# Shaping a nanobody against a phage head-tail connector protein

The target was a phage gp6-like head-tail connector protein from Bacillota, possibly a single domain of it. The site was a largely helical surface, with hydrophobic side chains lying next to a cluster of acidic ones. All structures and binding effects described here were computed, and none was measured.

Target sequence: MTVKELMDKAALRNRLSDSLETGYDDDELIAYINDAINFVWHVLIDNNYYEVIGDTTFTKEVNEVPEDWYRATNQAPLLIRNNKVEVYGDVPYPVRYYRKPQFVSKTTDELPFKNEAFSNILAQLTVISAMSNHEFNMDVEQDLVEAIVGLL

Starting nanobody (VHH): QVQLVESGGGSVQAGGSLRLSCAASGTLLVRYRLGWFRQAPGKEREGVAALTPLTDSTYYADSVKGRFTVSLDNAKNTVYLQMNSLKPEDTALYYCAAGRVSSKPTLDLGDYAYWGQGTQVTVSA

Backbone model:
């Protein structure tokens, strides 16, 4: 699903178009979409959801940081400095890691989730964020967290 | 303070249509699990239709399935119940309700914390 398709879904389903007539442009909506992406992404990390997990093997003592690296899923003999990963244990070292949130910047971008259930969730969270002019906080939004977890 | 106010009730002949509205203040309905309930004289309150906006999921009682449609208008912060092909047995006081958000819609009264005062629907034979 593209960002454009999500905007159309949110506008059609929830009549956000009335709000767009009053001042929401594409850049404003993309900001709210990224707030929703960030919120969902961190819920998925806390639940070890497969789409937010990457796998790699560090074959050297000093390696490139994967582009999507956020953190290892467990304690590992790794040190990140100078934009490199240093392994202070045996190599090759296989690691599972949490991927960092994949944000969007333009309407032609694809959303970062393969599971289509998240397109509905993103649409509604975007509406909530836009109408409240408020970023999500997992500590405050426990009901939303539980609802998302209920889909996993 | 969350308040729910129903409107759109009235009298109609069998086969007719009505649209009930439930406007909310003090909160955004999109954050909740939403439901329509009804109570006929001498009967227990029963679930009619439920909507979970977050997942875009709906659930209907068998007695109204295919005739009733629940929807949410975010701009107006109002949930609707479109009632078509009305029957005399649809005569009741209709309530809207909001409860803690979940991935699944529900017709269980115990899952709803906020209730409107109700709007009367009367269907003549």
């Amino acid at each position: 699903m593209t960002v454009k398709e999500l905007m159309d879904k949110a506008a059609l389903r929830n009549r956000l178009s009335d709000s767009l007539e009053t001042g929401y442009d594409d850049d404003e909506l993309i900001a709210y979409i990224n707030d929703a992406i960030n919120f969902v992404w961190h819920v998925l990390i806390d639940n070890n959801y497969y789409e937010v997990i990457g796998d790699t093997t560090f074959t050297k003592e000093v390696n490139e940081v994967p582009e999507d690296w956020y953190r290892a899923t467990n304690q590992a003999p790794l040190l990140i400095r100078n934009n490199k990963v240093e392994v202070y244990g045996d190599v090759p070292y296989p690691v599972r890691y949490y991927r960092k949130p994949q944000f969007v910047s333009k309407t032609t971008d694809e959303l970062p989730f393969k599971n289509e259930a998240f397109s509905n969730i993103l649409a509604q969270l975007t509406v909530i964020s836009a109408m409240s002019n408020h970023e999500f906080n997992m500590d405050v939004e426990q009901d939303l967290v539980e609802a998302i977890v209920g889909l996993l | 303070q969350v308040q729910l106010v129903e409107s759109g009730g009235g009298s109609v002949q069998a086969g007719g249509s009505l649209r009930l509205s439930c406007a909310a203040s003090g909160t955004l309905l999109v954050r909740y699990r939403l439901g329509w309930f009804r109570q006929a004289p001498g009967k227990e309150r029963e679930g009619v239709a439920a909507l979970t906006p977050l997942t875009d999921s709906t659930y209907y009682a068998d007695s109204v399935k295919g005739r009733f449609t629940v929807s949410l208008d975010n701009a107006k912060n109002t949930v609707y119940l479109q009632m078509n092909s009305l029957k005399p047995e649809d005569t009741a006081l209709y309530y809207c309700a909001a409860g803690r958000v979940s991935s699944k819609p529900t017709l269980d009264l115990g899952d709803y914390a906020y209730w409107g005062q109700g709007t009367q629907v009367t269907v003549s034979a």

Residues are numbered sequentially along each chain, not by an antibody scheme, and every mutation was in the nanobody.

In the starting model, CDR1 met target Q124, I128, M131 and E141, while CDR2 lay against target I121, L125, L144 and L151. CDR3 followed the target helix from D143 to L151, and framework N74 touched target V127. This design was the first lead, and each mutant was made from the current lead and compared with it.

## 1. R31N and S103T

Consider R31N with S103T, which was predicted to worsen binding greatly. In the lead, CDR1 R31 rested on target I128 and formed a salt bridge with E141, while CDR3 S103 sat against target A147, G150 and L151. The mutant could not be placed reliably, so its contacts were unknown. Asparagine lacks arginine's reach and charge, and threonine adds a methyl group; either might have mattered.

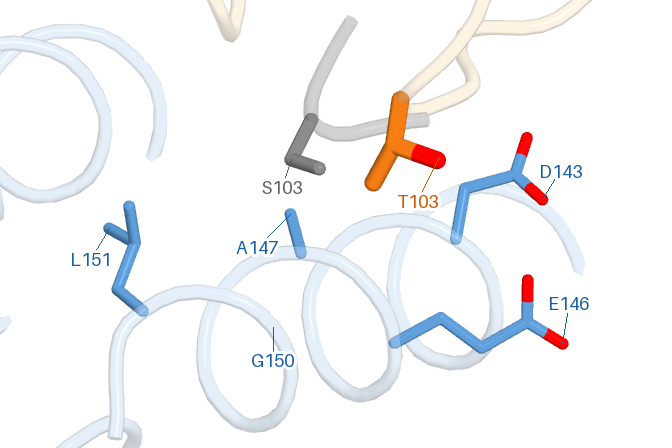
S103T near target A147, G150 and L151, with the old side chain gray, the new one orange and target residues blue. Each close-up shows one of several predicted models, with close polar atoms joined by dashes; only those that persist from model to model count as bonds in the text.

## 2. S57L and A113D

Bottom line on S57L with A113D: much poorer predicted binding. Neither S57 in CDR2 nor A113 in CDR3 had touched the target consistently, yet the mutant had no dependable binding mode. The contacts did not explain this loss, and the lead was kept.

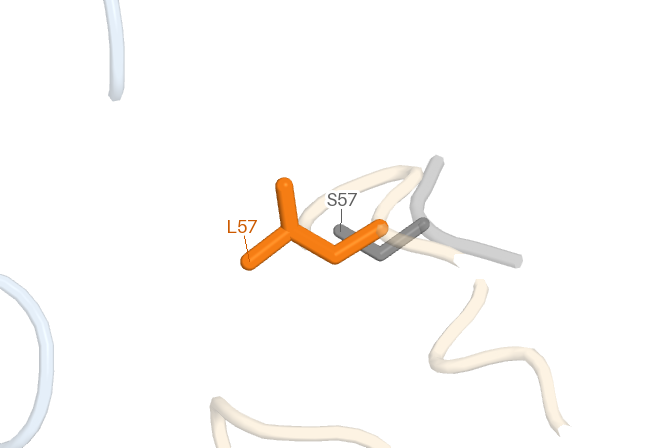
S57L, with no target residue near enough to be drawn.

## 3. R100S and S102K

The modelled interface after R100S and S102K was plausibly far less stable. In CDR3, R100 had formed salt bridges with target D143 and E146, whereas S102 only grazed target A147. The mutant's placement was uncertain. The loop kept its net charge, which suggested that the position of the charge could matter, although the larger lysine may have done harm of its own.

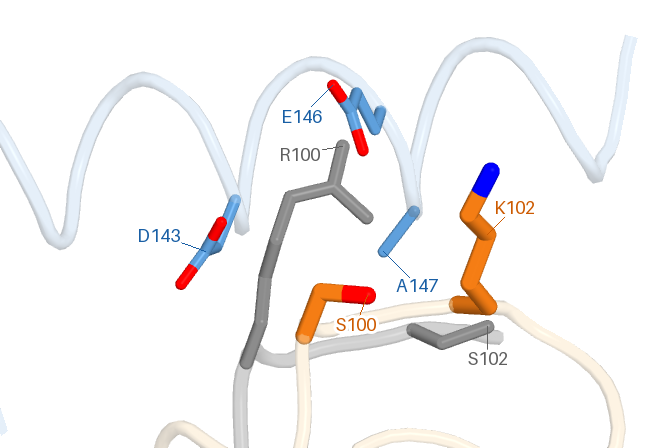
R100S and S102K with target D143, E146 and A147.

## 4. R31Q and D56S

Consider R31Q with D56S, which sharply weakened computed binding. Glutamine is polar but neutral, so it could not reproduce the salt bridge from R31 to target E141. D56 in CDR2 had only brushed target N120. That made position 31 the likelier culprit, but no trustworthy complex emerged to confirm it.

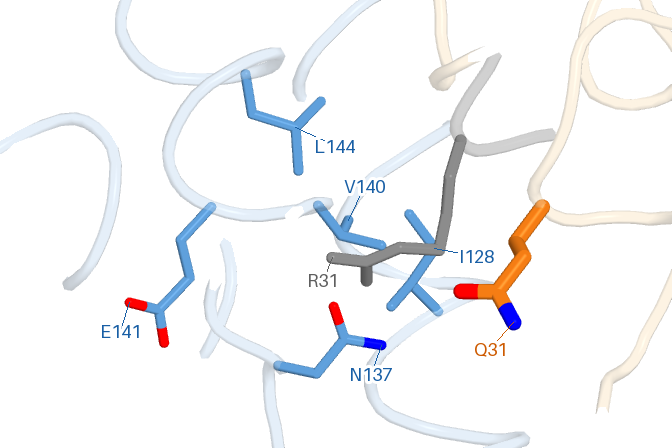
R31Q with target I128, E141 and L144.

## 5. L54W and D56W

Bottom line on L54W with D56W: binding was expected to be far poorer. CDR2 L54 had nestled among target I121, L125 and L144, a hydrophobic patch well suited to leucine, while D56 lay at the edge of the interface. The mutant found no convincing fit, perhaps because the bulky indole rings crowded this loop.

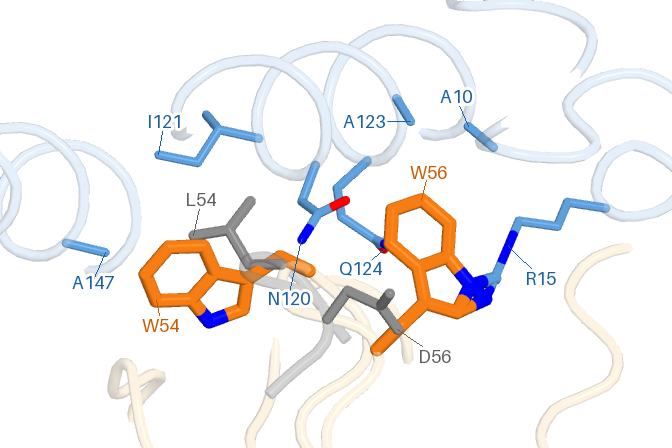
L54W and D56W with target N120, I121 and Q124.

## 6. R31G and S103R

After R31G and S103R, the predicted interface was much less stable, and no clear binding geometry remained. Glycine removed the side chain that had reached target I128 and E141. At binder position 103, a long, charged arginine replaced a serine lying close against the target helix at A147 and G150. Lost contact, crowding or both could have been responsible.

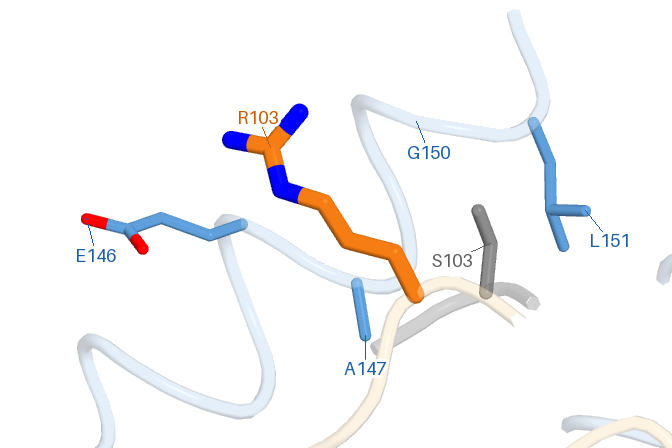
S103R laid onto the lead's pose, beside target E146, A147, G150 and L151.

## 7. T55W and D56E

Consider T55W with D56E, which was modelled as binding far more weakly. CDR2 T55 had leaned on target L151, and D56 had skimmed target N120; the new contacts could not be assigned. Glutamate preserved the charge with a longer reach, while tryptophan added considerable bulk. The ring may have been too large, even beside a hydrophobic partner.

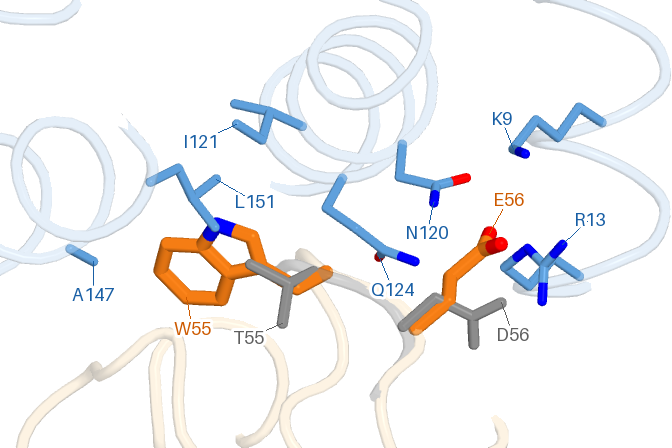
T55W and D56E laid onto the lead's pose, near target N120, I121 and L151.

## 8. R31H and D56I

Bottom line on R31H with D56I: a large drop in predicted binding, with no reliable complex. Histidine is shorter than arginine and mostly uncharged at neutral pH, so it was probably a poor partner for target E141. Placing a branched, nonpolar isoleucine near the polar target N120 could also have contributed.

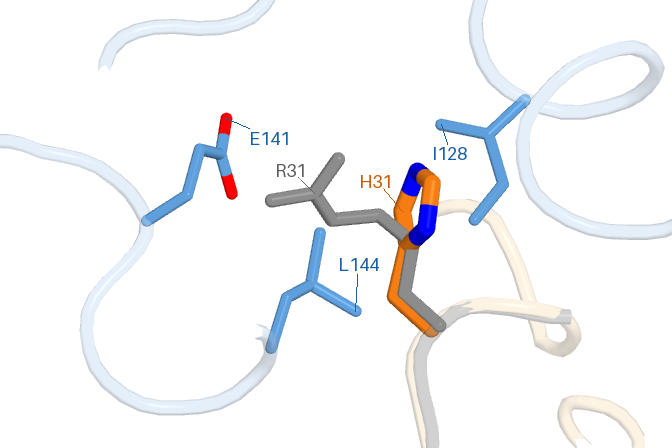
R31H laid onto the lead's pose, with target I128, E141 and L144.

## 9. L28Y and S103N

The computed interface after L28Y and S103N was plausibly less stable, a clear loss though milder than the preceding ones. CDR1 L28 had made a nonpolar contact with target M131, and S103 had fitted beside target A147, G150 and L151. Both replacements were larger and carried polar groups, which may have suited these surfaces poorly. The mutant's orientation remained unresolved.

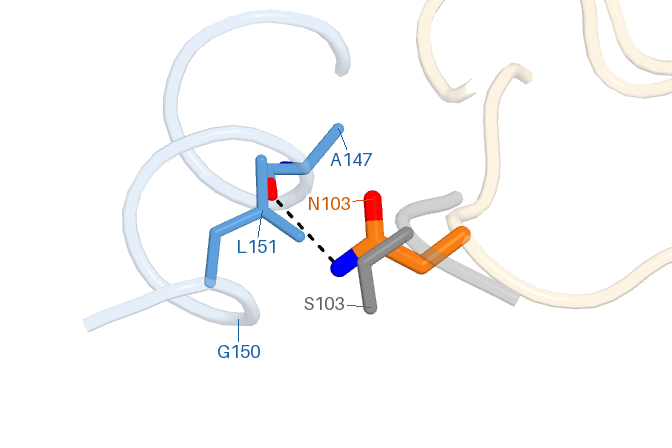
S103N with target A147, G150 and L151.

## 10. L28F and P53S

Consider L28F with P53S, which was expected to reduce binding severely. Phenylalanine kept position 28 hydrophobic but offered target M131 a rigid ring in place of leucine. CDR2 P53 had scarcely reached target Q124, although proline can help hold a loop in shape. Without a credible model of the complex, neither explanation could be checked.

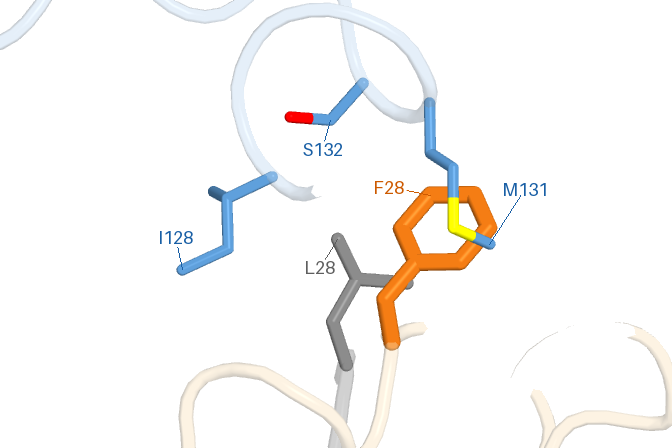
L28F with target I128, M131 and S132.

## 11. R100L and S103W

Bottom line on R100L with S103W: far poorer modelled binding, and no settled position on the target. Leucine, like serine earlier, could not replace the ionic pairing of R100 with target D143 and E146. Tryptophan may also have been too big for the close approach of CDR3 to target A147 and G150.

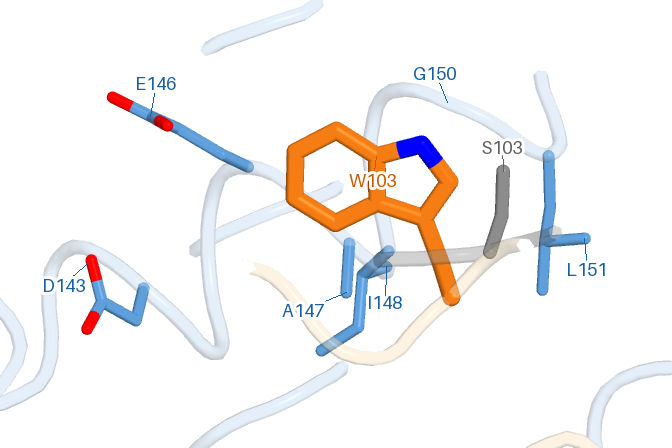
S103W laid onto the lead's pose, near target A147, G150 and L151.

## 12. R31E and S102R

The interface after R31E and S102R was predicted to be far less stable. Glutamate reversed the charge facing target E141, plausibly turning attraction into repulsion. Arginine added bulk and charge where S102 had only just reached target A147. The mutant's own contacts could not be established.

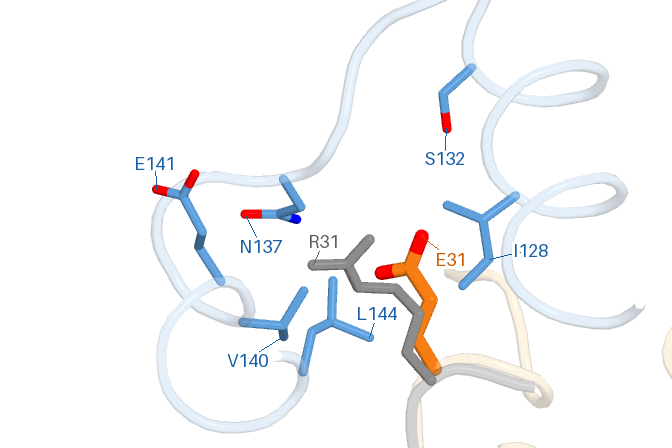
R31E with target I128, E141 and L144.

## 13. R31K and L54P

Consider R31K with L54P, which greatly worsened predicted binding and left the complex ill defined. Lysine kept a positive charge for target E141 but lacked arginine's broad hydrogen-bonding group. Proline restricted the CDR2 backbone and removed the leucine that had contacted target I121, L125 and L144. This pairing could not show whether lysine alone was tolerated. The starting design remained the current lead.

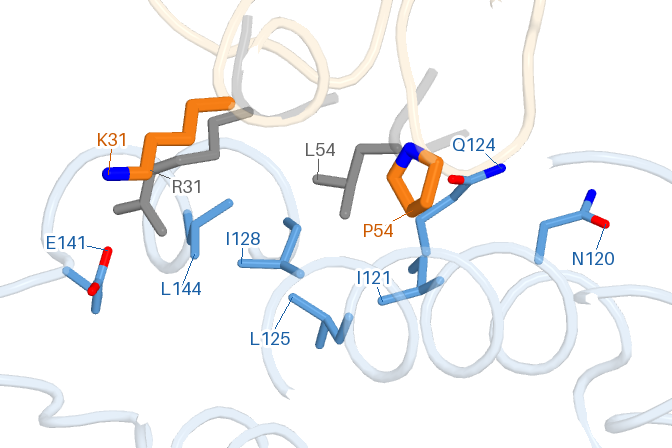
L54P and R31K laid onto the lead's pose, with target I121, L125, I128, E141 and L144.

## 14. T55I and D56G

Bottom line on T55I with D56G: greatly improved predicted binding. I55 kept threonine's contact with target L151, added packing against I121 and made a backbone hydrogen bond to N120. Binder G56, like the aspartate before it, only brushed target N120.

Isoleucine retains threonine's branching but is nonpolar, so it probably matched this hydrophobic patch without tryptophan's bulk. Glycine may have let the loop adjust, and the two effects were not separated. Both mutations were carried forward into the current lead.

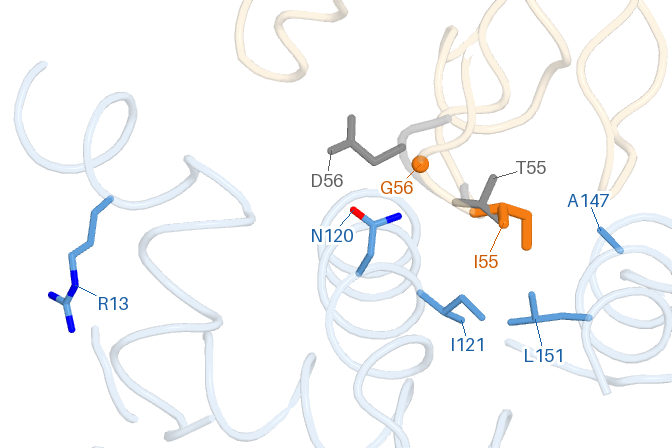
T55I and D56G with target N120, I121 and L151.

## 15. L28F and S102T

After L28F and S102T, the modelled interface was plausibly much less stable than the current lead's. Once again, an aromatic ring replaced the leucine facing target M131, and the nanobody could not be positioned with confidence. The repetition hinted at a preference for leucine, although a branched threonine near target A147 might also have interfered. Neither mutation was kept.

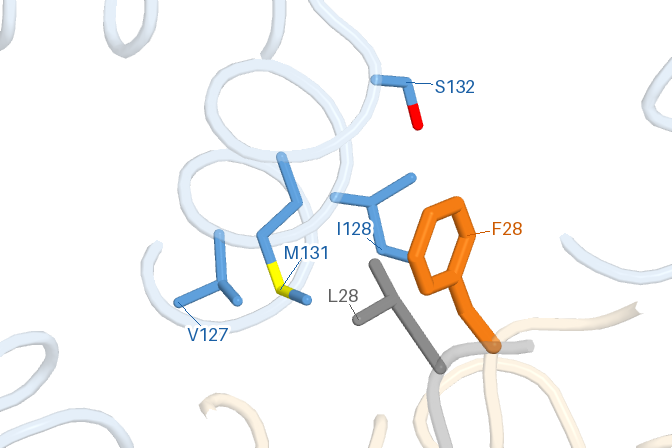
L28F with target V127, I128, M131 and S132.

## 16. T52V and T106S

Consider T52V with T106S, which was predicted to improve binding. Neither position 52 in CDR2 nor position 106 in CDR3 held a steady target contact before or after. Elsewhere, binder S103 regained the contact with target L151 seen in the starting design. A small shift in loop shape was possible, but direct contacts at the mutated positions did not explain the gain. Both mutations were kept.

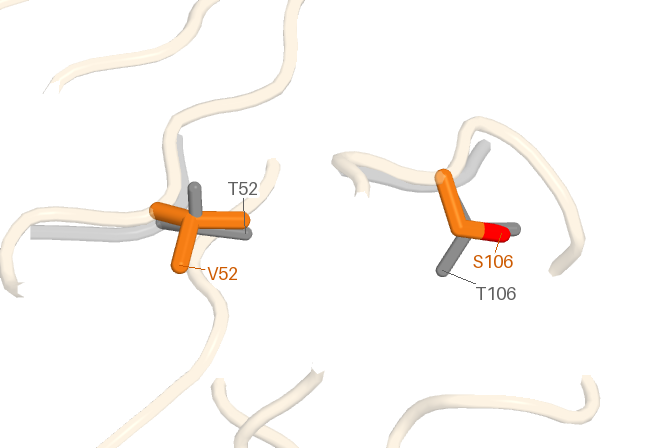
T52V and T106S, with no target residue close enough to be shown.

## The final design and what the target wants

The best design was mutant 16, carrying T52V, T55I, D56G and T106S. It was predicted to bind far better than the start, through a confidently modelled interface.

Final sequence: QVQLVESGGGSVQAGGSLRLSCAASGTLLVRYRLGWFRQAPGKEREGVAALVPLIGSTYYADSVKGRFTVSLDNAKNTVYLQMNSLKPEDTALYYCAAGRVSSKPSLDLGDYAYWGQGTQVTVSA

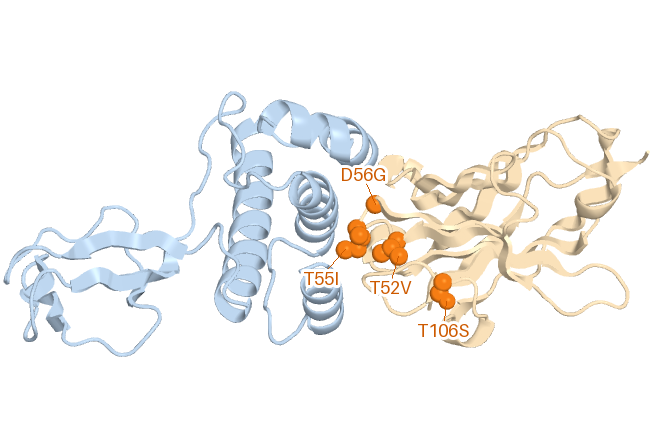
The whole final complex, with the target pale blue, the nanobody pale orange and side chains that differ from the start as orange spheres.

The predictions favored medium-sized aliphatic side chains on the target's hydrophobic surface: binder L54 against I121 and L125, binder I55 against I121 and L151, and binder L28 against M131. Binder V30 extended the packing to target Q124 and I128, and binder V101 to target D143, L144 and A147.

They also favored long, positive side chains facing the acidic residues, with binder R31 paired to E141 and binder R100 to D143 and E146. In the final model, binder P53 and L54 made backbone hydrogen bonds to target N120, framework N74 hydrogen-bonded to target Q124, and framework A75 rested on target R15.

Finally, the predictions favored small residues at binder positions 56, 102 and 103, specifically glycine, serine and serine. They argued against replacing either arginine, putting aromatic rings at 28, 54 or 55, or putting proline at 54. Because every mutant carried two mutations, each of these preferences remained an inference.